Engineer: The target is a DUF3224 domain-containing protein: MGSGTMTTLEWQETTWDGRPAADVAAPKMTVAADTATVAGEIEGEVADRWLMTYAADGTARFVGLSTVTGTVAGRTGTFVLRHTGRYDAEGLHTDFTVVAGSGTGELAGIGGDGGLAHTGIEGEPTRYTFDPRFT

The starting binder is a nanobody: QVQLQESGGGLVQPGGSLRLSCAASGSVAGIQGMGWYRQAPGKQREQVATIYRNGATKYADSVKGRFTISRDNAKNTVYLQMNSLKPEDTAVYYCNAVVWRGPGRFEDSWGQGTQVTVSS

Co-folded model of the target and the binder:
């Protein structure tokens, strides 16, 4: 099982009816898009799309897909992650799995599982774990 | 939008105490942390104390053991108890809220500031 960090570069979040999410109080439903760099077990870039539901207290649950472009264990290519996650008083937590059949290039056949977490404290990194499998 | 209102500043003698308050209103659901920064004349604004939703706290080294941050979640209000005040603590104290905008992305909101003057 490997690990690393993720750095979000851009974040855009709008309500389902198209308003900037920051202008709308919870409870709300949003879509979000972001790009990020990843380092460690995965070296590369990520593009993500999220569907978010916020409760009145500002906690959220979400699902998402990520496209990863980069290198894992010396193999270069692309693959897709599928996420289920939450945001609450303990911070951000996501479990993810590699979408079967999504690997390209040297990552053809990649599988695996992992998680992503942030404590919710500014200045601390977003960290992930990833257990890749190659077939 | 988050609006922040500070109170509790003033003039105090060295060794004295003050308690600052900061109430948040508006779009408060995204607030991940609240606290204070301070800025003395001719200096950069520096972090003083922050309390996060999970209860974690962060203090500048210069105030550890003298200042205590606490919160009242029902009022969206944080308090800074400042004890053993020194002339070096003289500054404008700005309330700050840290608002979550995505994984690892946080934005700051600021109050207008309240003057603290420590002078004999």
């Amino acid at each position: 099982m490997g690990s690393g960090t993720m750095t979000t570069l851009e974040w855009q979040e709008t309500t389902w009816d198209g308003r900037p999410a920051a202008d709308v109080a919870a409870p709300k439903m949003t879509v979000a898009a972001d790009t990020a760099t990843v380092a460690g077990e995965i070296e590369g870039e990520v593009a993500d799309r999220w569907l978010m539901t916020y409760a009145a207290d500002g906690t959220a649950r979400f699902v998402g897909l990520s496209t990863v472009t980069g290198t894992v264990a010396g193999r270069t290519g692309t693959f897709v992650l599928r996420h289920t996650g939450r945001y609450d008083a303990e911070g951000l937590h996501t479990d993810f799995t590699v979408v079967a059949g999504s690997g390209t290039g040297e990552l053809a056949g990649i599988g695996g599982d992992g998680g992503l977490a942030h404590t919710g404290i500014e200045g601390e990194p977003t960290r992930y774990t990833f257990d890749p499998r190659f077939t | 939008q988050v609006q922040l209102q500070e109170s509790g500043g003033g003039l105090v003698q060295p060794g004295g105490s003050l308690r600052l308050s900061c109430a948040a209103s508006g779009s408060v659901a995204g607030i991940q942390g609240m606290g204070w920064y301070r800025q003395a004349p001719g200096k950069q604004r520096e972090q003083v104390a922050t309390i996060y939703r999970n209860g974690a706290t962060k203090y500048a080294d210069s105030v550890k053991g003298r200042f205590t941050i606490s919160r009242d979640n029902a009022k969206n209000t944080v308090y800074l108890q400042m004890n053993s005040l020194k002339p070096e603590d003289t500054a404008v104290y700005y309330c700050n809220a840290v608002v979550w905008r995505g994984p690892g992305r946080f934005e700051d909101s600021w109050g207008q500031g309240t003057q603290v003057t420590v002078s004999s």

How does it sit?

Analyst: Every structure and binding effect described here is predicted by computation, not measured. Numbering runs sequentially along each chain, without an antibody scheme. In the binder's CDR3, P103 and R105 lie against target W11, W100 against Y87, and F106 against the loop carrying H118, G120 and E122. CDR1's Q32 hydrogen-bonds to target Y87, and CDR2's Y52 rests on target I121.

Engineer: What does A29L in CDR1 do?

Analyst: It is predicted to diminish binding. Alanine grazes target A56, D57 and G58, but the mutant cannot be placed reliably, so contacts offer no explanation.

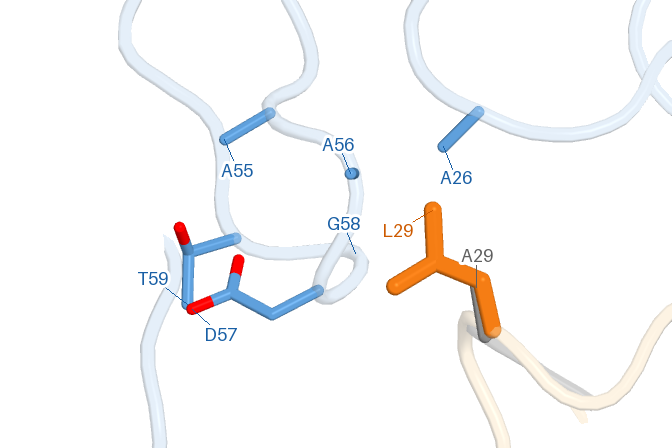
A29L overlaid on the earlier pose near target A56, D57 and G58, with the old side chain gray, the new orange and target residues blue. The close-ups each come from a single predicted structure, whose polar contacts are dashed; the text counts only contacts that most of the models share.

Engineer: And V98P in CDR3?

Analyst: Predicted binding is about unchanged. Proline leans on target E122 as valine does. The starting design remains the parent sequence, the best so far, on which each edit is made.

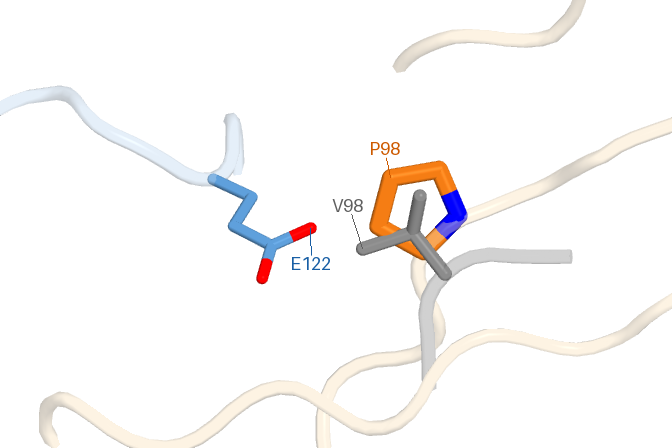
V98P beside target E122.

Engineer: What about W100Y, in the same loop?

Analyst: That is predicted to diminish binding sharply. Tryptophan packs against target Y87, whereas the mutant has no dependable pose. The larger ring may be needed to fill this spot.

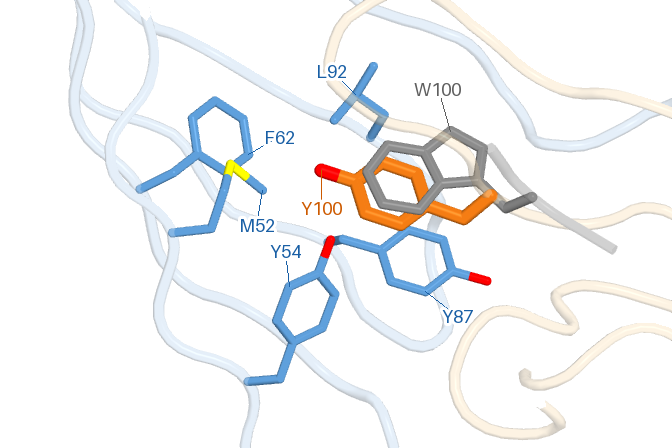
W100Y among target M52, Y54, F62, Y87 and L92.

Engineer: How does Y52F in CDR2 fare?

Analyst: It is predicted to boost binding greatly, and the mutant becomes the parent sequence. Without its hydroxyl, the ring contacts target G120 as well as I121, and the nanobody shifts. Binder G30 and N54 gain backbone hydrogen bonds to target Y87 and A89, respectively, and framework Y37 meets target E122. Binder R101 and P103 lose their backbone bonds to target W11 and T8. A nonpolar ring probably suits this glycine-isoleucine surface, though the benefit may involve the whole rearrangement.

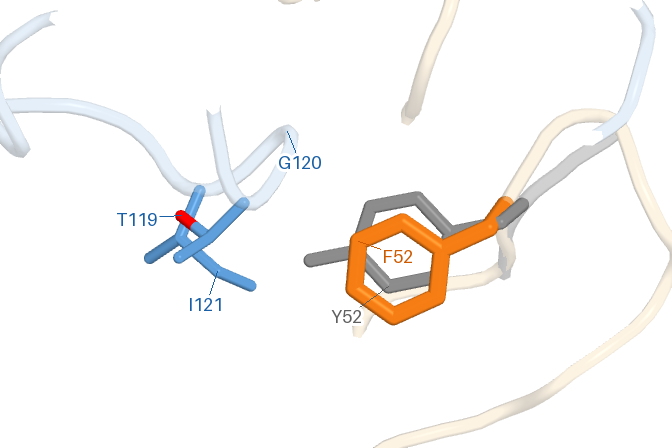
Y52F near target G120 and I121, with the old binder overlaid on the new pose.

Engineer: What happens with F106P in CDR3?

Analyst: This edit is predicted to diminish binding severely. Phenylalanine now lies against target L92 and H118, and with proline the placement becomes uncertain. Losing the aromatic ring and constraining the backbone could both matter.

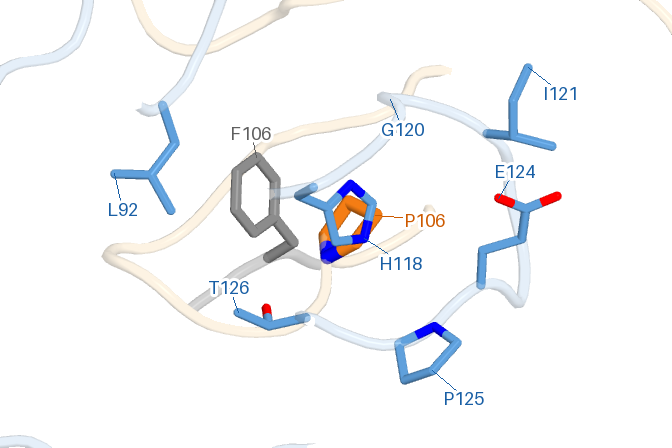
F106P superimposed on the earlier pose near target L92 and H118.

Engineer: And N54Y in CDR2?

Analyst: Binding is predicted to hold about level. Tyrosine keeps asparagine's packing against target E90 but loses the hydrogen bonds to A89 and E90. Gains elsewhere, including a bond from binder R53 to the target's D88 backbone, may compensate. The parent sequence keeps N54.

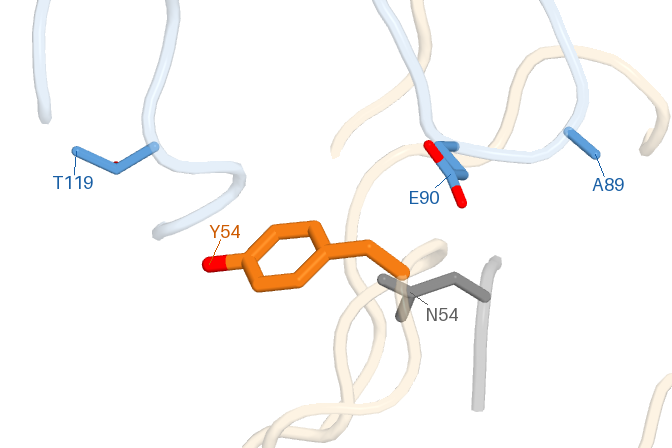
N54Y beside target A89 and E90.

Engineer: What does F106M do?

Analyst: Methionine is predicted to diminish binding greatly. No trustworthy arrangement replaces phenylalanine's contacts with target L92 and H118, suggesting that hydrophobicity alone is insufficient here.

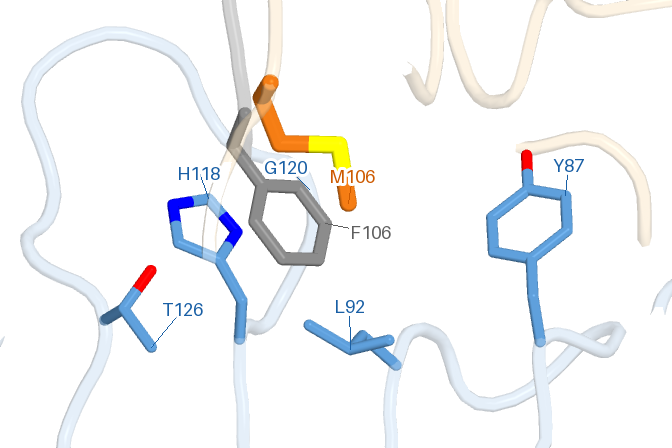
F106M near target Y87, L92 and H118.

Engineer: And F106W?

Analyst: It leaves predicted binding much the same. Tryptophan retains target L92 and H118, reaches Y87 and hydrogen-bonds to T126. However, binder G104 loses its own bond to T126, and binder R105 leaves target T8. The trade appears even, and F106 stays.

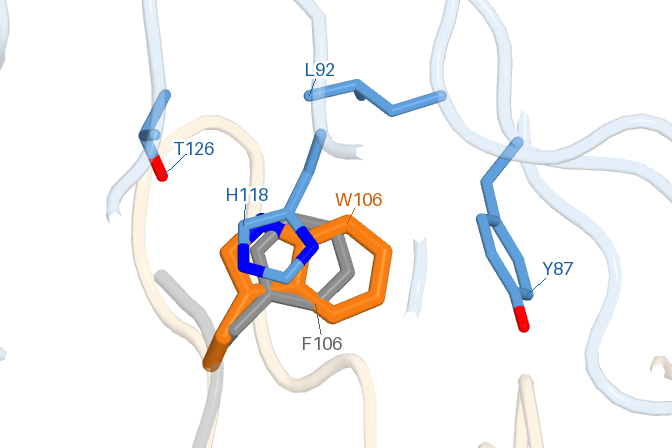
F106W with target Y87, L92, H118 and T126.

Engineer: How about G102A in CDR3?

Analyst: The added methyl is predicted to diminish binding steeply. Glycine only brushes target W11, yet the mutant lacks a reliable pose. The loop may need a backbone shape or tight clearance that only glycine allows.

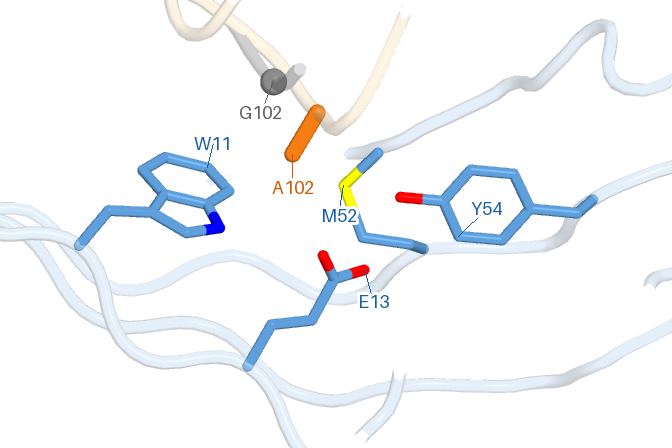
G102A near target W11 and E13.

Engineer: What is the effect of F106Y?

Analyst: It is predicted to diminish binding markedly. Phenylalanine sits against target L92 and H118, while the tyrosine mutant's position is unresolved. A hydroxyl at the ring's tip may be hard to accommodate.

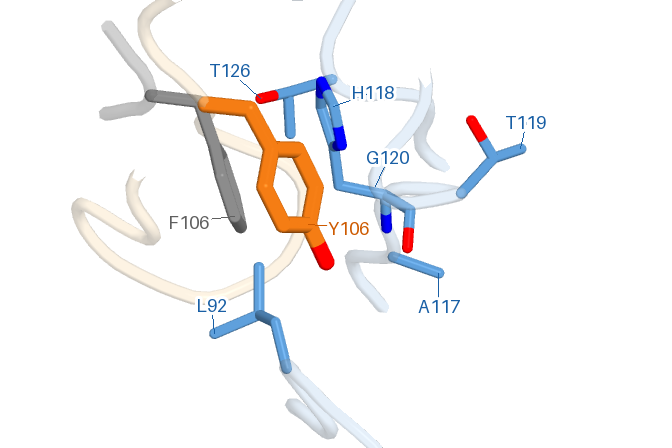
F106Y laid over the earlier pose near target L92, H118 and T126.

Engineer: What does A29L do in the current parent sequence?

Analyst: Here it is predicted to boost binding, and it is carried forward. Leucine packs against target D57 and G58, which alanine only skims, although binder Q32 loses contact with target G120. This mutant differs from the earlier A29L only by Y52F, so the shifted pose plausibly gives leucine a useful place to sit.

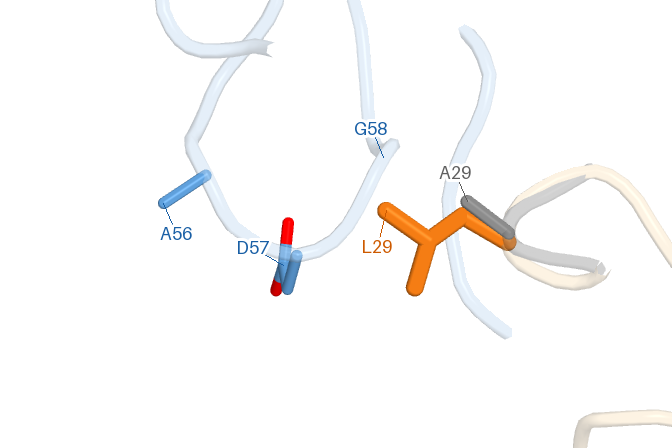
A29L beside target A56, D57 and G58.

Engineer: And R105S in CDR3?

Analyst: Serine is predicted to diminish binding strongly. Arginine lies along target T8 and W11, whereas serine scarcely reaches T8 and T126. Binder Q32 and R53 also lose hydrogen bonds to target Y87 and D57. Arginine's reach seems important.

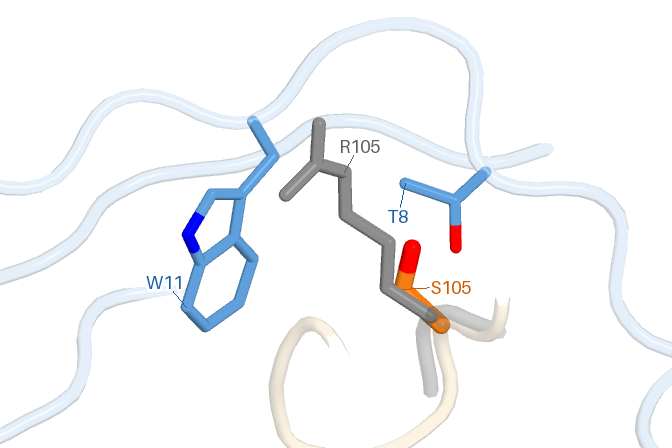
R105S near target T8 and W11.

Engineer: How does F106Y fare with L29 present?

Analyst: Again it is predicted to diminish binding greatly. Tyrosine keeps target H118 but loses L92, which binder W100 now contacts, and binder N54 loses its backbone bond to target A89. This is consistent with the hydroxyl disturbing the ring's fit.

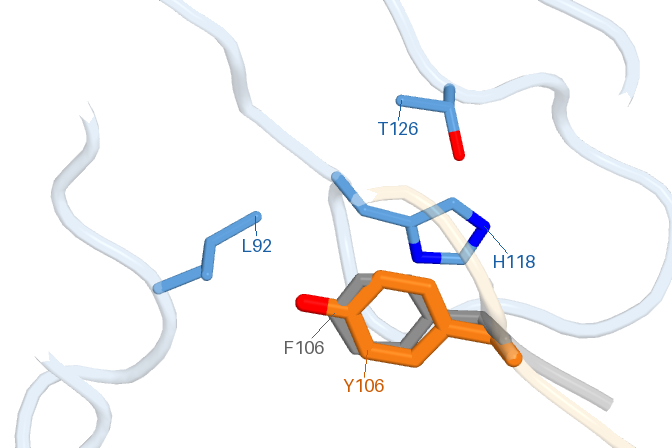
F106Y with target L92, H118 and T126.

Engineer: What about P103I in CDR3?

Analyst: That edit is predicted to diminish binding severely. Proline nestles among target W11, W50, M52 and F62, and the mutant yields no convincing pose. Isoleucine is also nonpolar, so proline's compact ring or its hold on the backbone probably matters.

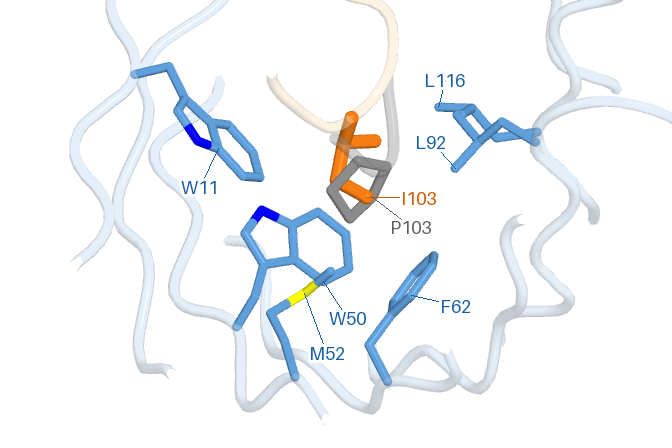
P103I among target W11, W50, M52 and F62.

Engineer: And G30F in CDR1?

Analyst: Phenylalanine is predicted to boost binding, and it joins the parent sequence. Glycine offers a backbone hydrogen bond to target Y87; the ring instead packs against A26, Y54, G58, T59 and Y87. Binder L29 gains contact with target A56, while binder R53 leaves target Y87 and engages G58. Covering this partly aromatic patch likely supplies the gain.

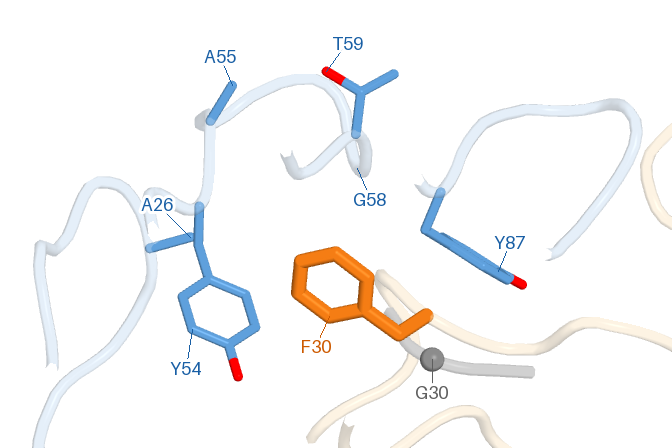
G30F with target A26, Y54, G58, T59 and Y87.

Engineer: What does G102S do?

Analyst: It is predicted to diminish binding sharply. Where glycine hardly meets target W11, serine hydrogen-bonds to W11 and E13 and, through its backbone, to Y87. Meanwhile, binder L29 loses target A56 and binder R53 loses its bond to target D57. Together with the alanine result, this suggests that a side chain here costs more than new bonds repay.

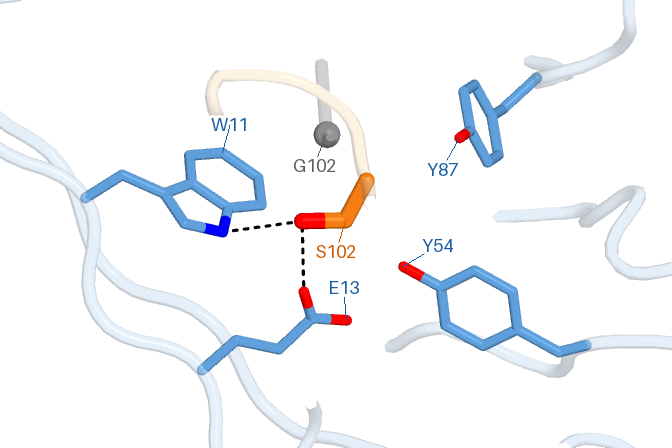
G102S near target W11, E13 and Y87.

Engineer: How about R105E?

Analyst: Reversing the charge is predicted to diminish binding. Glutamate makes only glancing contact with target T8 and W11. As with serine, the loss of arginine's packing there is a plausible cause.

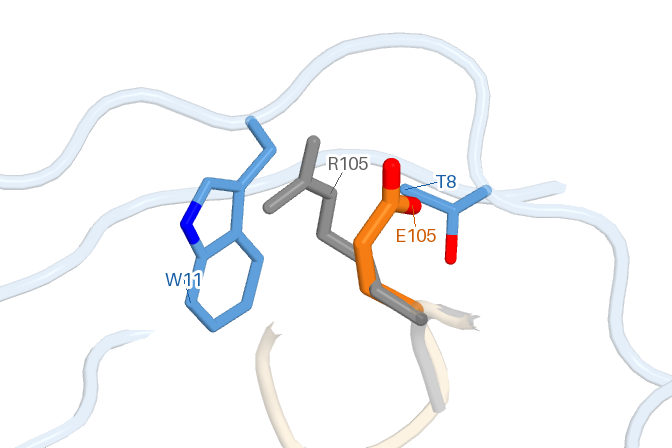
R105E beside target T8 and W11.

Engineer: And L29R?

Analyst: Arginine is predicted to diminish binding. It keeps target G58 and swaps leucine's packing on A56 for a hydrogen bond to that residue's backbone. Binder F30 and Q32 lose packing against target T59 and Y87, respectively, so the charged chain may unsettle its neighbours.

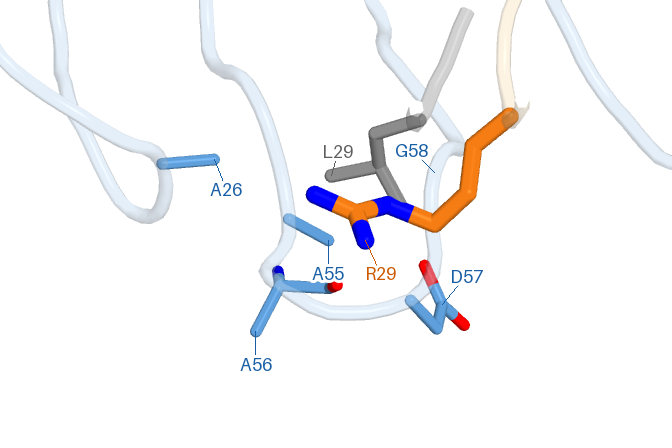
L29R near target A56, D57 and G58.

Engineer: Which design comes out best overall?

Analyst: A29L+G30F+Y52F, which is predicted to boost binding greatly over the start and has a confidently modelled interface. Its sequence is: QVQLQESGGGLVQPGGSLRLSCAASGSVLFIQGMGWYRQAPGKQREQVATIFRNGATKYADSVKGRFTISRDNAKNTVYLQMNSLKPEDTAVYYCNAVVWRGPGRFEDSWGQGTQVTVSS

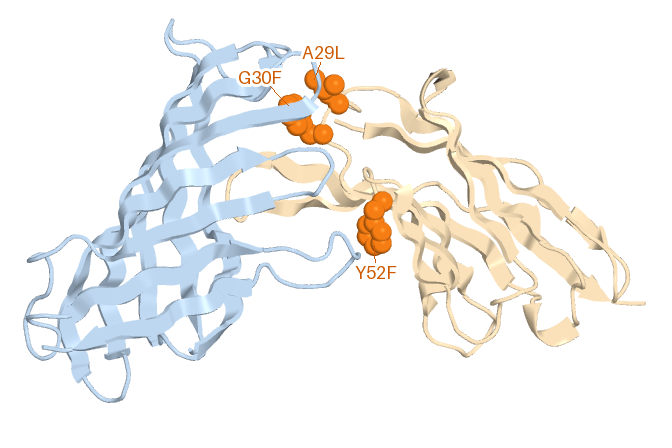
The whole final complex, with the target pale blue, the binder pale orange and the side chains of A29L+G30F+Y52F as orange spheres.

Engineer: What does this target want from a binder?

Analyst: The predictions favor nonpolar packing from CDR1 and CDR2: phenylalanine at 52 against target G120 and I121, phenylalanine at 30 against target Y54 and Y87, and leucine at 29 against target A56 and G58. That leucine helps only once F52 is present.

In CDR3, they favor keeping the large W100 and compact P103 on the target's hydrophobic face around M52 and F62, glycine at 102, and the long R105 across target T8 and W11. Position 106 suits phenylalanine or tryptophan against target L92 and H118. Proline at 98 and tyrosine at 54 are tolerated without benefit.

The predictions argue against shrinking W100, replacing P103, adding a side chain at 102, shortening R105, placing arginine at 29, or putting proline, methionine or tyrosine at 106. On this surface, they favor a close fit over extra hydrogen bonds.